# Nanobody side chains against a Telluria DUF4440 protein

A loop glycine, with no side chain to shield its backbone, marks this site on a DUF4440 domain-containing protein from the Telluria group. Nearby helices contribute both hydrophobic and acidic side chains.

Target sequence: MDVQANVNVVKQCYDAFQKGDIASLKSYFDEDISWELPAVPGVDFTGRRHGSARVMEFFEKMGAAQEVNVFEPMEFIAQGSRVVVLGHYAFTVRATGKQFASDWAHIFTVRDGKVTALREFFDTHVAEAAYR

Starting nanobody (VHH): EVQLVESGGGVVQPGGSLRLSCAASGFDFGNYFMYWYRQAAGIERELIASIGFFGFADYVDSVKGRFTISRDNSENTMYLQMNSLRAEDTGLYYCAARLWFTGKFGERNLYWGQGTLVTVSS

Modelled complex:
């Protein structure tokens, strides 16, 4: 699959995410997907997950814990099976009412029209502070 | 048009059981978190149980171990199995729904049913 096709899969993932369309979002994930966020103490959906069922649990827990205020993918950089996206988001933590915002990077691996891996980087300090 | 219709309420003795249902229409049920709230006389409506689109359930301490929330996405229906009922469980039980995640322009509202009455008395 060419680089543009891989970028389009990632853009479709973001479109489904922003519409709250979980069934479409799941359809882009490989069954054995690797899903990696930095671990944030006190935030039980962060850290590493494997398999599309565990990723659906991540989305469920994230949606239960946080309200999105801003979600902006901004720059796409791709080569081969890798798609790197730089962006910004802001969330309100429902339990505390506190907001955090961070620039972020998503590193996707796309094979045969499916996302096989995601690794995310973001400011864990501001996130942890919002959960306290 | 969003509609949530509760059923299954009634009068039951302490220690008894009831099963509530919430039939949903007018939205893509599989994208929504579902909730049960209850309201006793003179008290604000309180959340008692929630269930996510993938089936993760959560409960307040006062009902944990006695109540079980579940959902059937193929039937667009949520349930609450209430066991070991107590007098303090008496109240009006409401079904509620919210889109699991909202984007920049997404819906943020919690939708409500009309409620079904549960009375636990000797």
């Amino acid at each position: 699959m060419d680089v543009q096709a891989n970028v389009n899969v990632v853009k479709q993932c973001y479109d489904a995410f922003q519409k709250g369309d979980i069934a479409s979002l799941k359809s882009y994930f490989d069954e054995d997907i690797s899903w990696e966020l930095p671990a944030v103490p006190g935030v039980d959906f962060t850290g590493r997950r494997h398999g599309s069922a565990r990723v659906m649990e991540f989305f469920e827990k994230m949606g239960a814990a946080q309200e999105v205020n801003v979600f902006e993918p901004m720059e796409f950089i791709a080569q081969g099976s890798r798609v790197v996206v730089l962006g910004h988001y802001a969330f309100t933590v429902r339990a505390t009412g506190k907001q955090f915002a961070s620039d972020w990077a998503h590193i996707f691996t796309v094979r045969d029209g499916k996302v096989t891996a995601l690794r995310e980087f973001f400011d864990t300090h501001v996130a942890e502070a919002a959960y306290r | 048009e969003v509609q949530l219709v509760e059923s299954g309420g009634g009068v039951v003795q302490p220690g008894g059981s009831l099963r509530l249902s919430c039939a949903a229409s007018g939205f893509d049920f599989g994208n929504y978190f579902m909730y049960w709230y209850r309201q006793a006389a003179g008290i604000e409506r309180e959340l008692i149980a929630s269930i996510g689109f993938f089936g993760f359930a959560d409960y307040v301490d006062s009902v944990k171990g006695r109540f079980t929330i579940s959902r059937d996405n193929s039937e667009n229906t949520m349930y609450l199995q209430m066991n070991s009922l107590r007098a303090e469980d008496t109240g009006l039980y409401y079904c509620a729904a919210r889109l699991w995640f909202t984007g920049k322009f997404g819906e943020r509202n919690l939708y409500w049913g009309q409620g079904t009455l549960v009375t636990v008395s000797s």

Numbering runs sequentially along each chain and follows no antibody scheme, and the target's glycine is Gly20. Every swap was made in the binder, on the current lead, which at first was the starting design. All structures and effects were predicted by computer and assessed at the interface, not measured.

## 1. Leucine in place of Trp100

Trp100, in CDR3, lay against target Phe17, Gly20, Ile22, Phe59 and Gly63 and hydrogen-bonded to the Gly20 backbone. With leucine, predicted binding was far weaker, and no reliable binding mode emerged. Leucine cannot donate that bond and was probably too small to cover the patch.

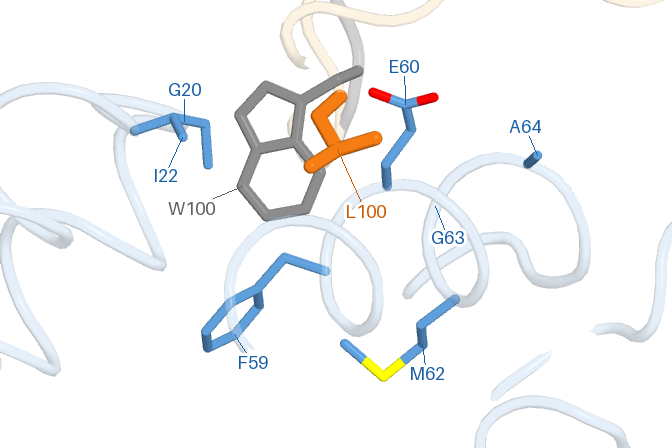
Leucine (orange) in place of Trp100 (gray), with target residues including Gly20, Ile22 and Phe59 in blue. Throughout, dashed lines are the polar contacts of just the one model drawn; some don't hold up in repeat predictions, and the text doesn't count them.

## 2. Methionine in place of both Asn31 and Phe53

Asn31, in CDR1, hydrogen-bonded to the target backbone at Gly20 and Ile22. Phe53, in CDR2, rested on target Ile22, Phe59 and Glu60. The pair was predicted to destabilize the complex severely. The binder's placement became uncertain, and neither swap could be blamed individually.

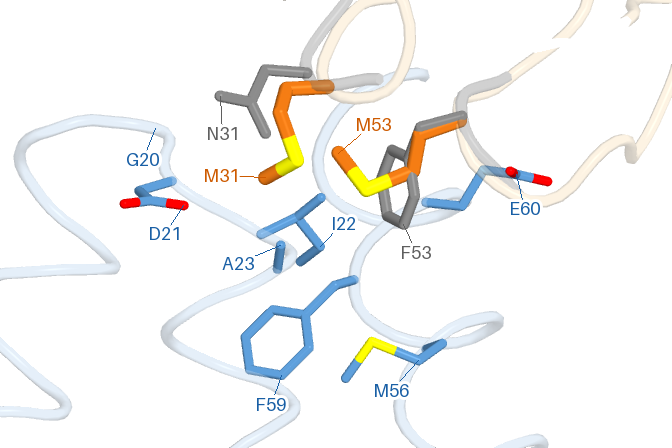
Methionines in place of Asn31 and Phe53, overlaid on the earlier pose near target Gly20, Ile22 and Phe59.

## 3. Isoleucine in place of Asn31

Besides bonding to the target backbone, Asn31 sat against target Gly20. This swap alone was predicted to impair binding greatly, leaving no trustworthy pose. Isoleucine's side chain cannot form hydrogen bonds, which likely left the target backbone without a partner.

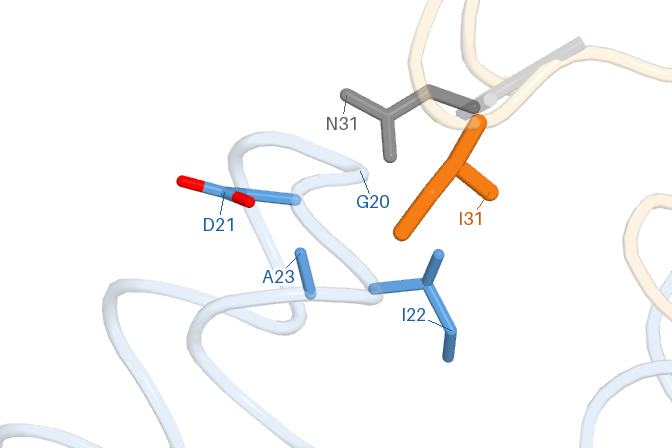
Isoleucine in place of Asn31, overlaid on the earlier pose beside target Gly20 to Ala23.

## 4. Tyrosine in place of Asn31, tryptophan in place of Gly103

Asn31 held the target backbone, while Gly103 in CDR3 only grazed target Gln18 and Val68. Predicted binding was much weaker, and the model could not settle on an arrangement. Either large ring might have crowded the interface.

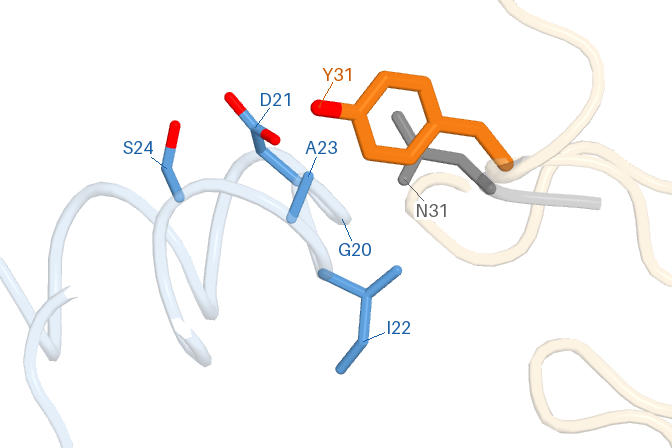
Tyrosine in place of Asn31, overlaid on the earlier pose beside target Gly20 to Ser24.

## 5. Threonine in place of Asn31, tyrosine in place of Gly103

These swaps again altered the residues facing target Gly20 and Ile22, and Gln18 and Val68. Together they were predicted to destabilize the complex greatly, with no dependable contacts to inspect. Threonine is polar but may lack the amide's reach, though the tyrosine could also have been responsible.

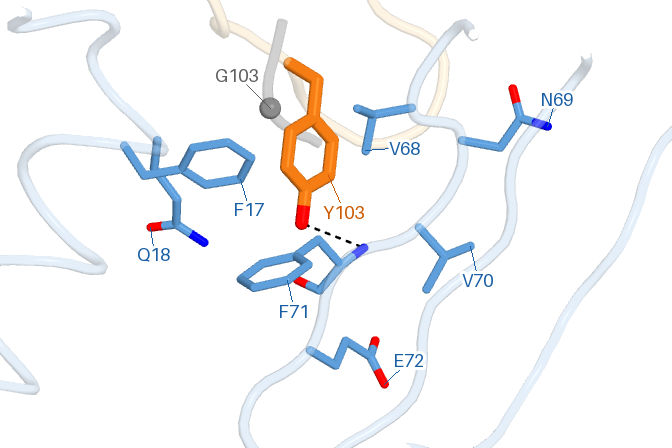
Tyrosine in place of Gly103, near target Gln18, Val68 and Phe71.

## 6. Serine in place of Asn31, proline in place of Leu99

Leu99, in CDR3, brushed target Lys19 and Gly20, in the loop that Asn31 engaged. Predicted binding was far weaker, and the pose was doubtful. Serine may have been too short, or proline may have distorted CDR3.

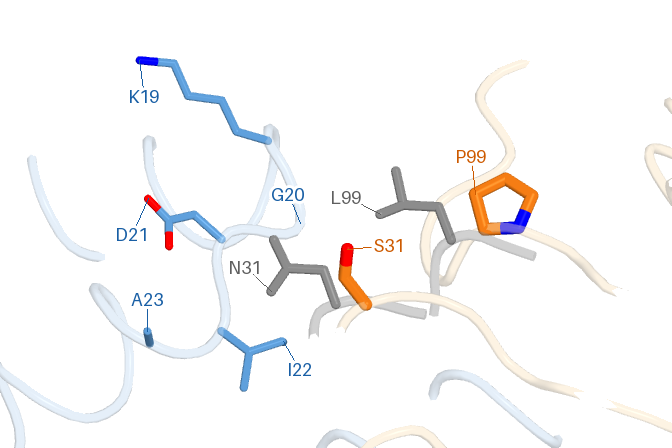
Serine in place of Asn31 and proline in place of Leu99, near target Lys19 to Ala23.

## 7. Leucine in place of Phe53

The Phe53 ring covered target Ile22, Phe59 and Glu60, and its backbone bonded to Glu60. Leucine was predicted to impair binding severely, and the binder could not be placed with confidence. Hydrophobicity alone was apparently insufficient without the broad, flat ring.

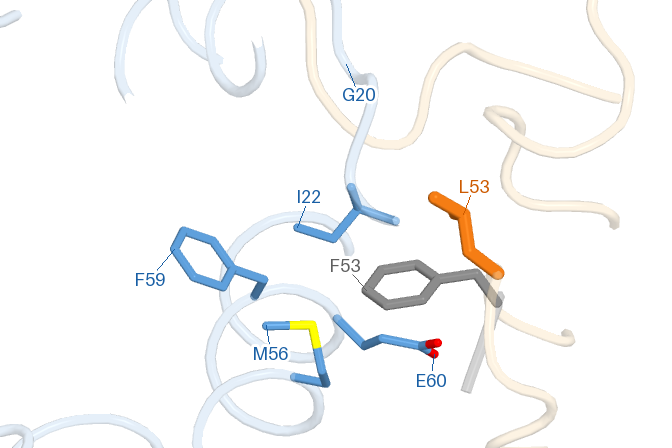
Leucine in place of Phe53, near target Ile22, Phe59 and Glu60.

## 8. Glycine in place of Phe53

This design removed the side chain that met target Ile22 and Phe59. Predicted binding became much weaker, with no well-defined complex. Glycine probably left a gap and may also have loosened CDR2.

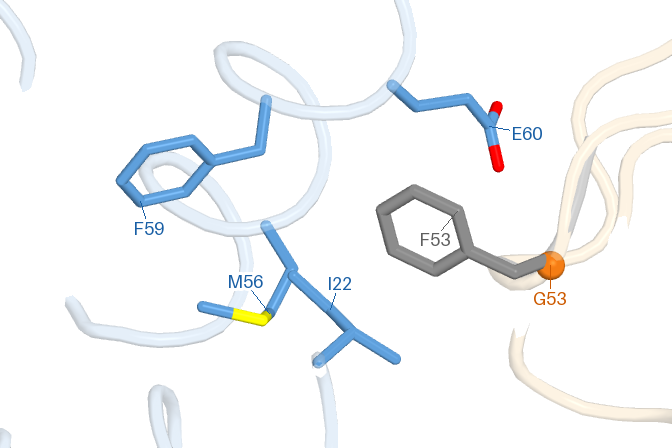
Glycine in place of Phe53, overlaid on the earlier pose near target Ile22, Phe59 and Glu60.

## 9. Glutamate in place of Gly103

Gly103 made only glancing contact with target Gln18 and Val68. Glutamate was predicted to impair binding, though less drastically than the preceding swaps. The pose was unreliable, but the position may have little room or need glycine's flexibility.

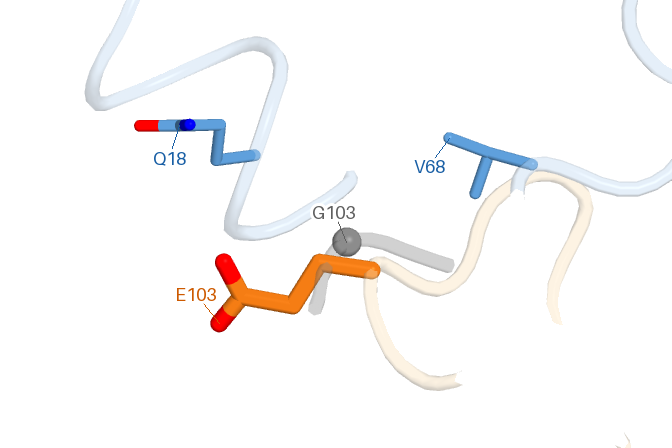
Glutamate in place of Gly103, near target Gln18 and Val68.

## 10. Glycine in place of Arg98

Arg98, in CDR3, sat close to another positive charge, target Arg94. Removing its side chain was predicted to destabilize the complex greatly, and no credible pose remained. The contacts did not explain this, although arginine may have supported the shape of CDR3.

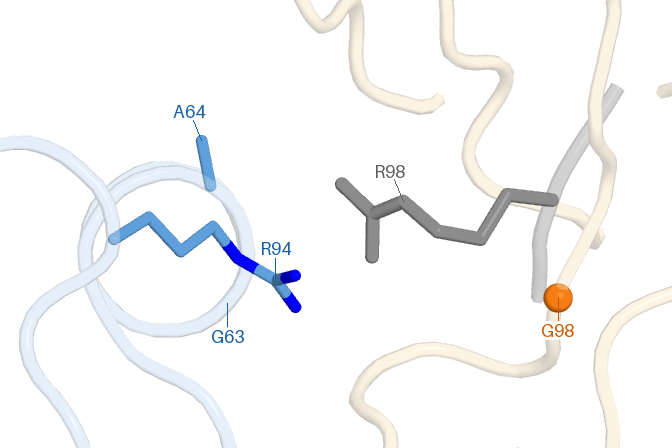
Glycine in place of Arg98, near target Gly63, Ala64 and Arg94.

## 11. Leucine in place of Phe54

Phe54, in CDR2, lay along target Ala53, Met56 and Glu57, with its backbone bonded to Glu60. Predicted binding was far stronger with leucine, and this design became the current lead.

Leu54 kept that bond and touched target Met56, Glu57 and Glu60, while binder Phe56 lost its backbone bond to Glu60. The smaller side chain probably fitted the helix surface more comfortably.

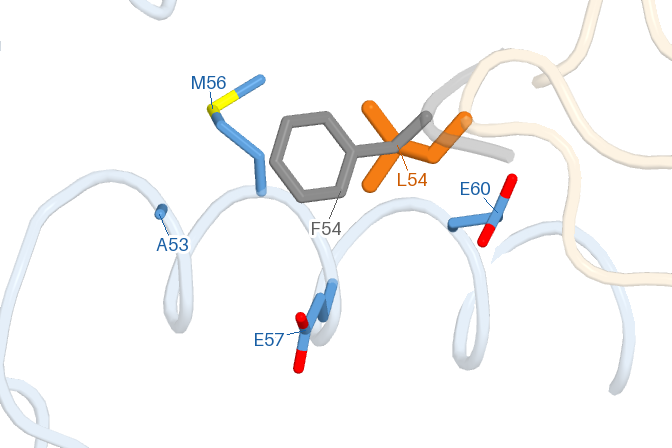
Leucine in place of Phe54, near target Ala53, Met56, Glu57 and Glu60.

## 12. Tyrosine in place of both Phe53 and Lys104

Phe53 contacted target Ile22, Phe59 and Glu60, whereas Lys104 in CDR3 scarcely reached target Gln18. Against the new lead, predicted binding was far weaker.

Yet Tyr53 added hydrogen bonds to the target backbone at Met56 and Glu60, Tyr104 engaged target Phe71 and Glu72, and binder Phe105 met target Gln18. These gains did not account for the result. Burying a hydroxyl may have cost more than its bonds returned.

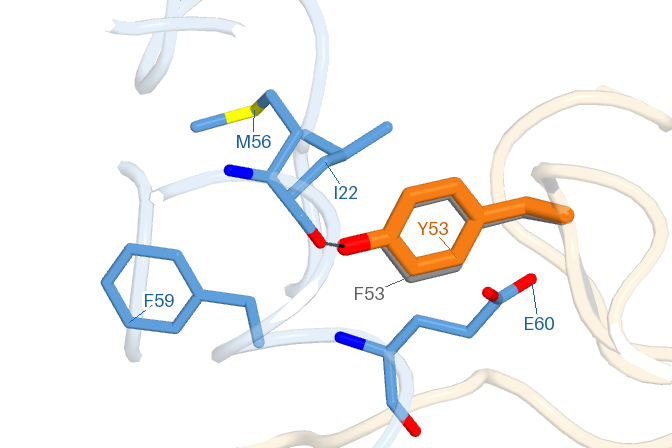
Tyrosine in place of Phe53, near target Ile22, Met56, Phe59 and Glu60.

## 13. Tyrosine in place of Trp100

Trp100 spanned the target's hydrophobic patch and bonded to its Gly20 backbone. Tyrosine was predicted to impair binding heavily, leaving the orientation unresolved. A single ring probably could not match the indole's combination of area and hydrogen-bond geometry.

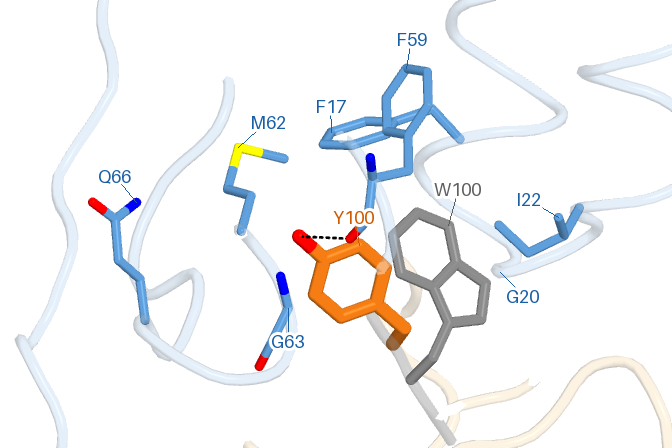
Tyrosine in place of Trp100, near target Phe17, Gly20, Ile22 and Phe59.

## 14. Histidine in place of Phe56, lysine in place of Arg108

Phe56, in CDR2, leaned on target Glu60, and Arg108, in CDR3, bonded to the backbone of target Val68. The pair was predicted to improve binding, and both swaps joined Leu54 in the current lead.

His56 touched target Glu57 and Glu60 and hydrogen-bonded to Glu60, while binder Gly55 lost its bond there. Lys108 retained the Val68 bond. A polar ring plausibly suited the acidic surface, but neither swap was tested alone.

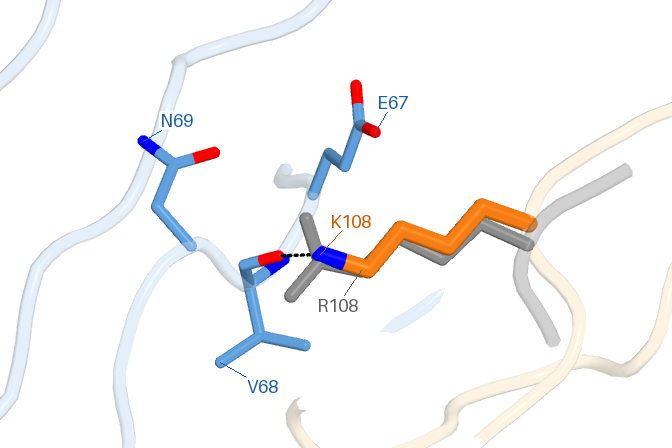
Lysine in place of Arg108, near target Glu67, Val68 and Asn69.

## 15. Asparagine in place of Phe105

Phe105, in CDR3, had no consistent contact with the target. Asparagine was predicted to stabilize the complex and was carried forward. It found no lasting partner either, so any benefit was presumably indirect, perhaps through loop conformation.

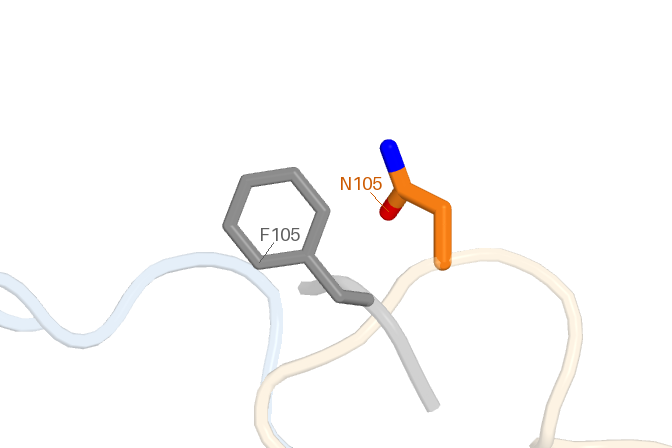
Asparagine in place of Phe105, with the old binder overlaid on the new pose and no target residue close enough to draw.

## 16. Tyrosine in place of Phe101

Phe101, in CDR3, nestled among target Phe17, Met62, Val68 and Phe91. The added hydroxyl made predicted binding weaker.

Tyr101 reached target Gln18 but lost Met62 and Phe91. Binder Trp100 gained contact with target Gly63, while binder Gly103 and Lys108 lost their bonds to the target backbone. The nonpolar pocket likely disfavored the hydroxyl, shifting the loop.

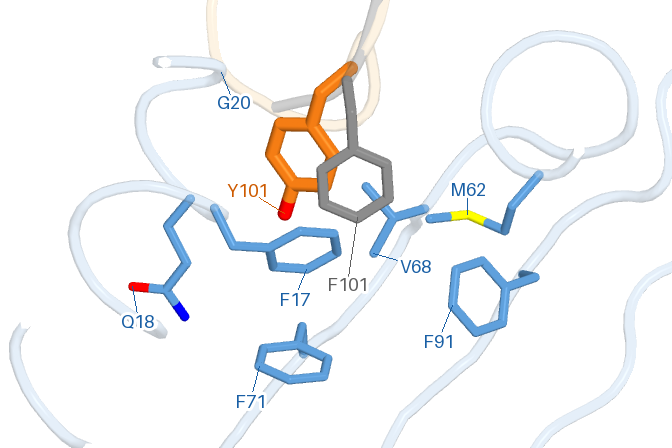
Tyrosine in place of Phe101, near target Phe17, Met62, Val68 and Phe91.

## 17. Histidine in place of Gly52, tyrosine in place of Trp100

Gly52, in CDR2, skimmed target Glu60, and Trp100 covered target Phe17, Gly20, Ile22 and Phe59. The swaps were predicted to destabilize the complex severely, with no convincing pose. Tyr100 alone had done similar damage in design 13, so histidine's effect remained unknown.

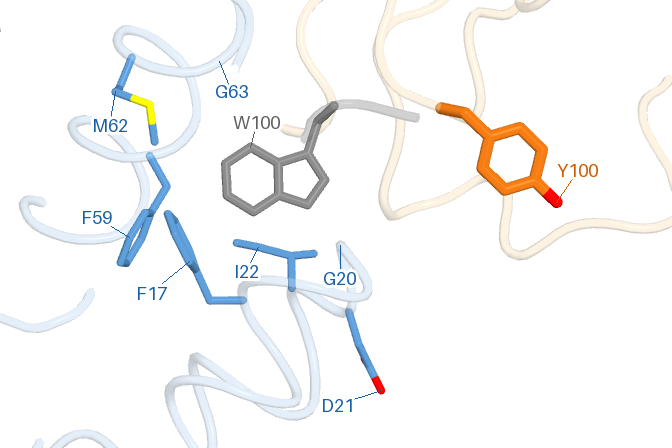
Tyrosine in place of Trp100, overlaid on the earlier pose near target Phe17, Gly20 and Phe59.

## 18. Tyrosine in place of Phe33, phenylalanine in place of Leu54

Phe33, in CDR1, rested on target Glu60, Gly63 and Ala64, and Leu54 on target Met56, Glu57 and Glu60. Predicted binding was far weaker.

Tyr33 bonded to the target backbone at Glu60 and Ala64, and Phe54 reached target Ala53. Binder Gly55 regained its bond to target Glu60, but binder His56 lost its hold on that residue. Design 11 suggests that Phe54 contributed to the decline, while Tyr33 was never tested separately.

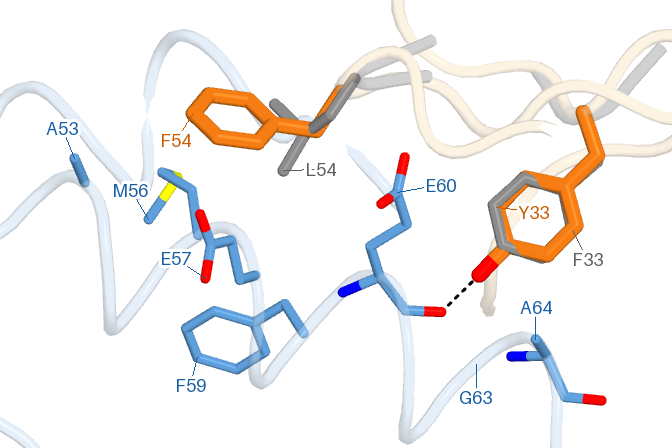
Tyrosine in place of Phe33 and phenylalanine in place of Leu54, near target Met56, Glu60 and Ala64.

## The best design and what the predictions favor

Design 15 ranked highest, carrying Leu54, His56, Asn105 and Lys108. Its interface was confidently modelled, and its predicted binding was far stronger than the starting design's.

Final sequence: EVQLVESGGGVVQPGGSLRLSCAASGFDFGNYFMYWYRQAAGIERELIASIGFLGHADYVDSVKGRFTISRDNSENTMYLQMNSLRAEDTGLYYCAARLWFTGKNGEKNLYWGQGTLVTVSS

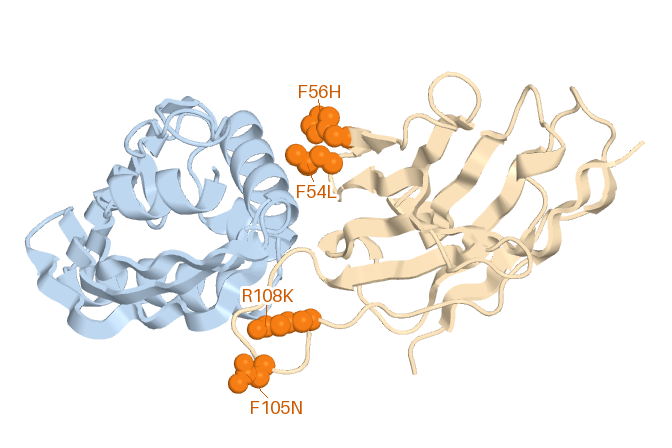
The final complex, with the target pale blue, the binder pale orange and side chains that differ from the start as orange spheres.

The predictions favor an aromatic core in the binder: Trp100 across target Phe17, Gly20, Ile22 and Phe59, Phe53 on the same patch, and Phe101 against target Met62, Val68 and Phe91. Binder Asn31 supplies an amide for the target backbone at Gly20 and Ile22. Around target Glu60, they favor leucine over phenylalanine at binder position 54, with Phe33 retained. His56 and Lys108 were favored as a pair, and in the final model they formed a hydrogen bond to target Glu60 and a salt bridge to target Glu67, respectively.

Elsewhere in CDR3, the predictions favor Arg98, Asn105 and Gly103, whose backbone bonded to that of target Gln18 in the final model. They argue against shrinking the core rings, adding hydroxyls to the interface phenylalanines, or assuming that more contacts mean a better design.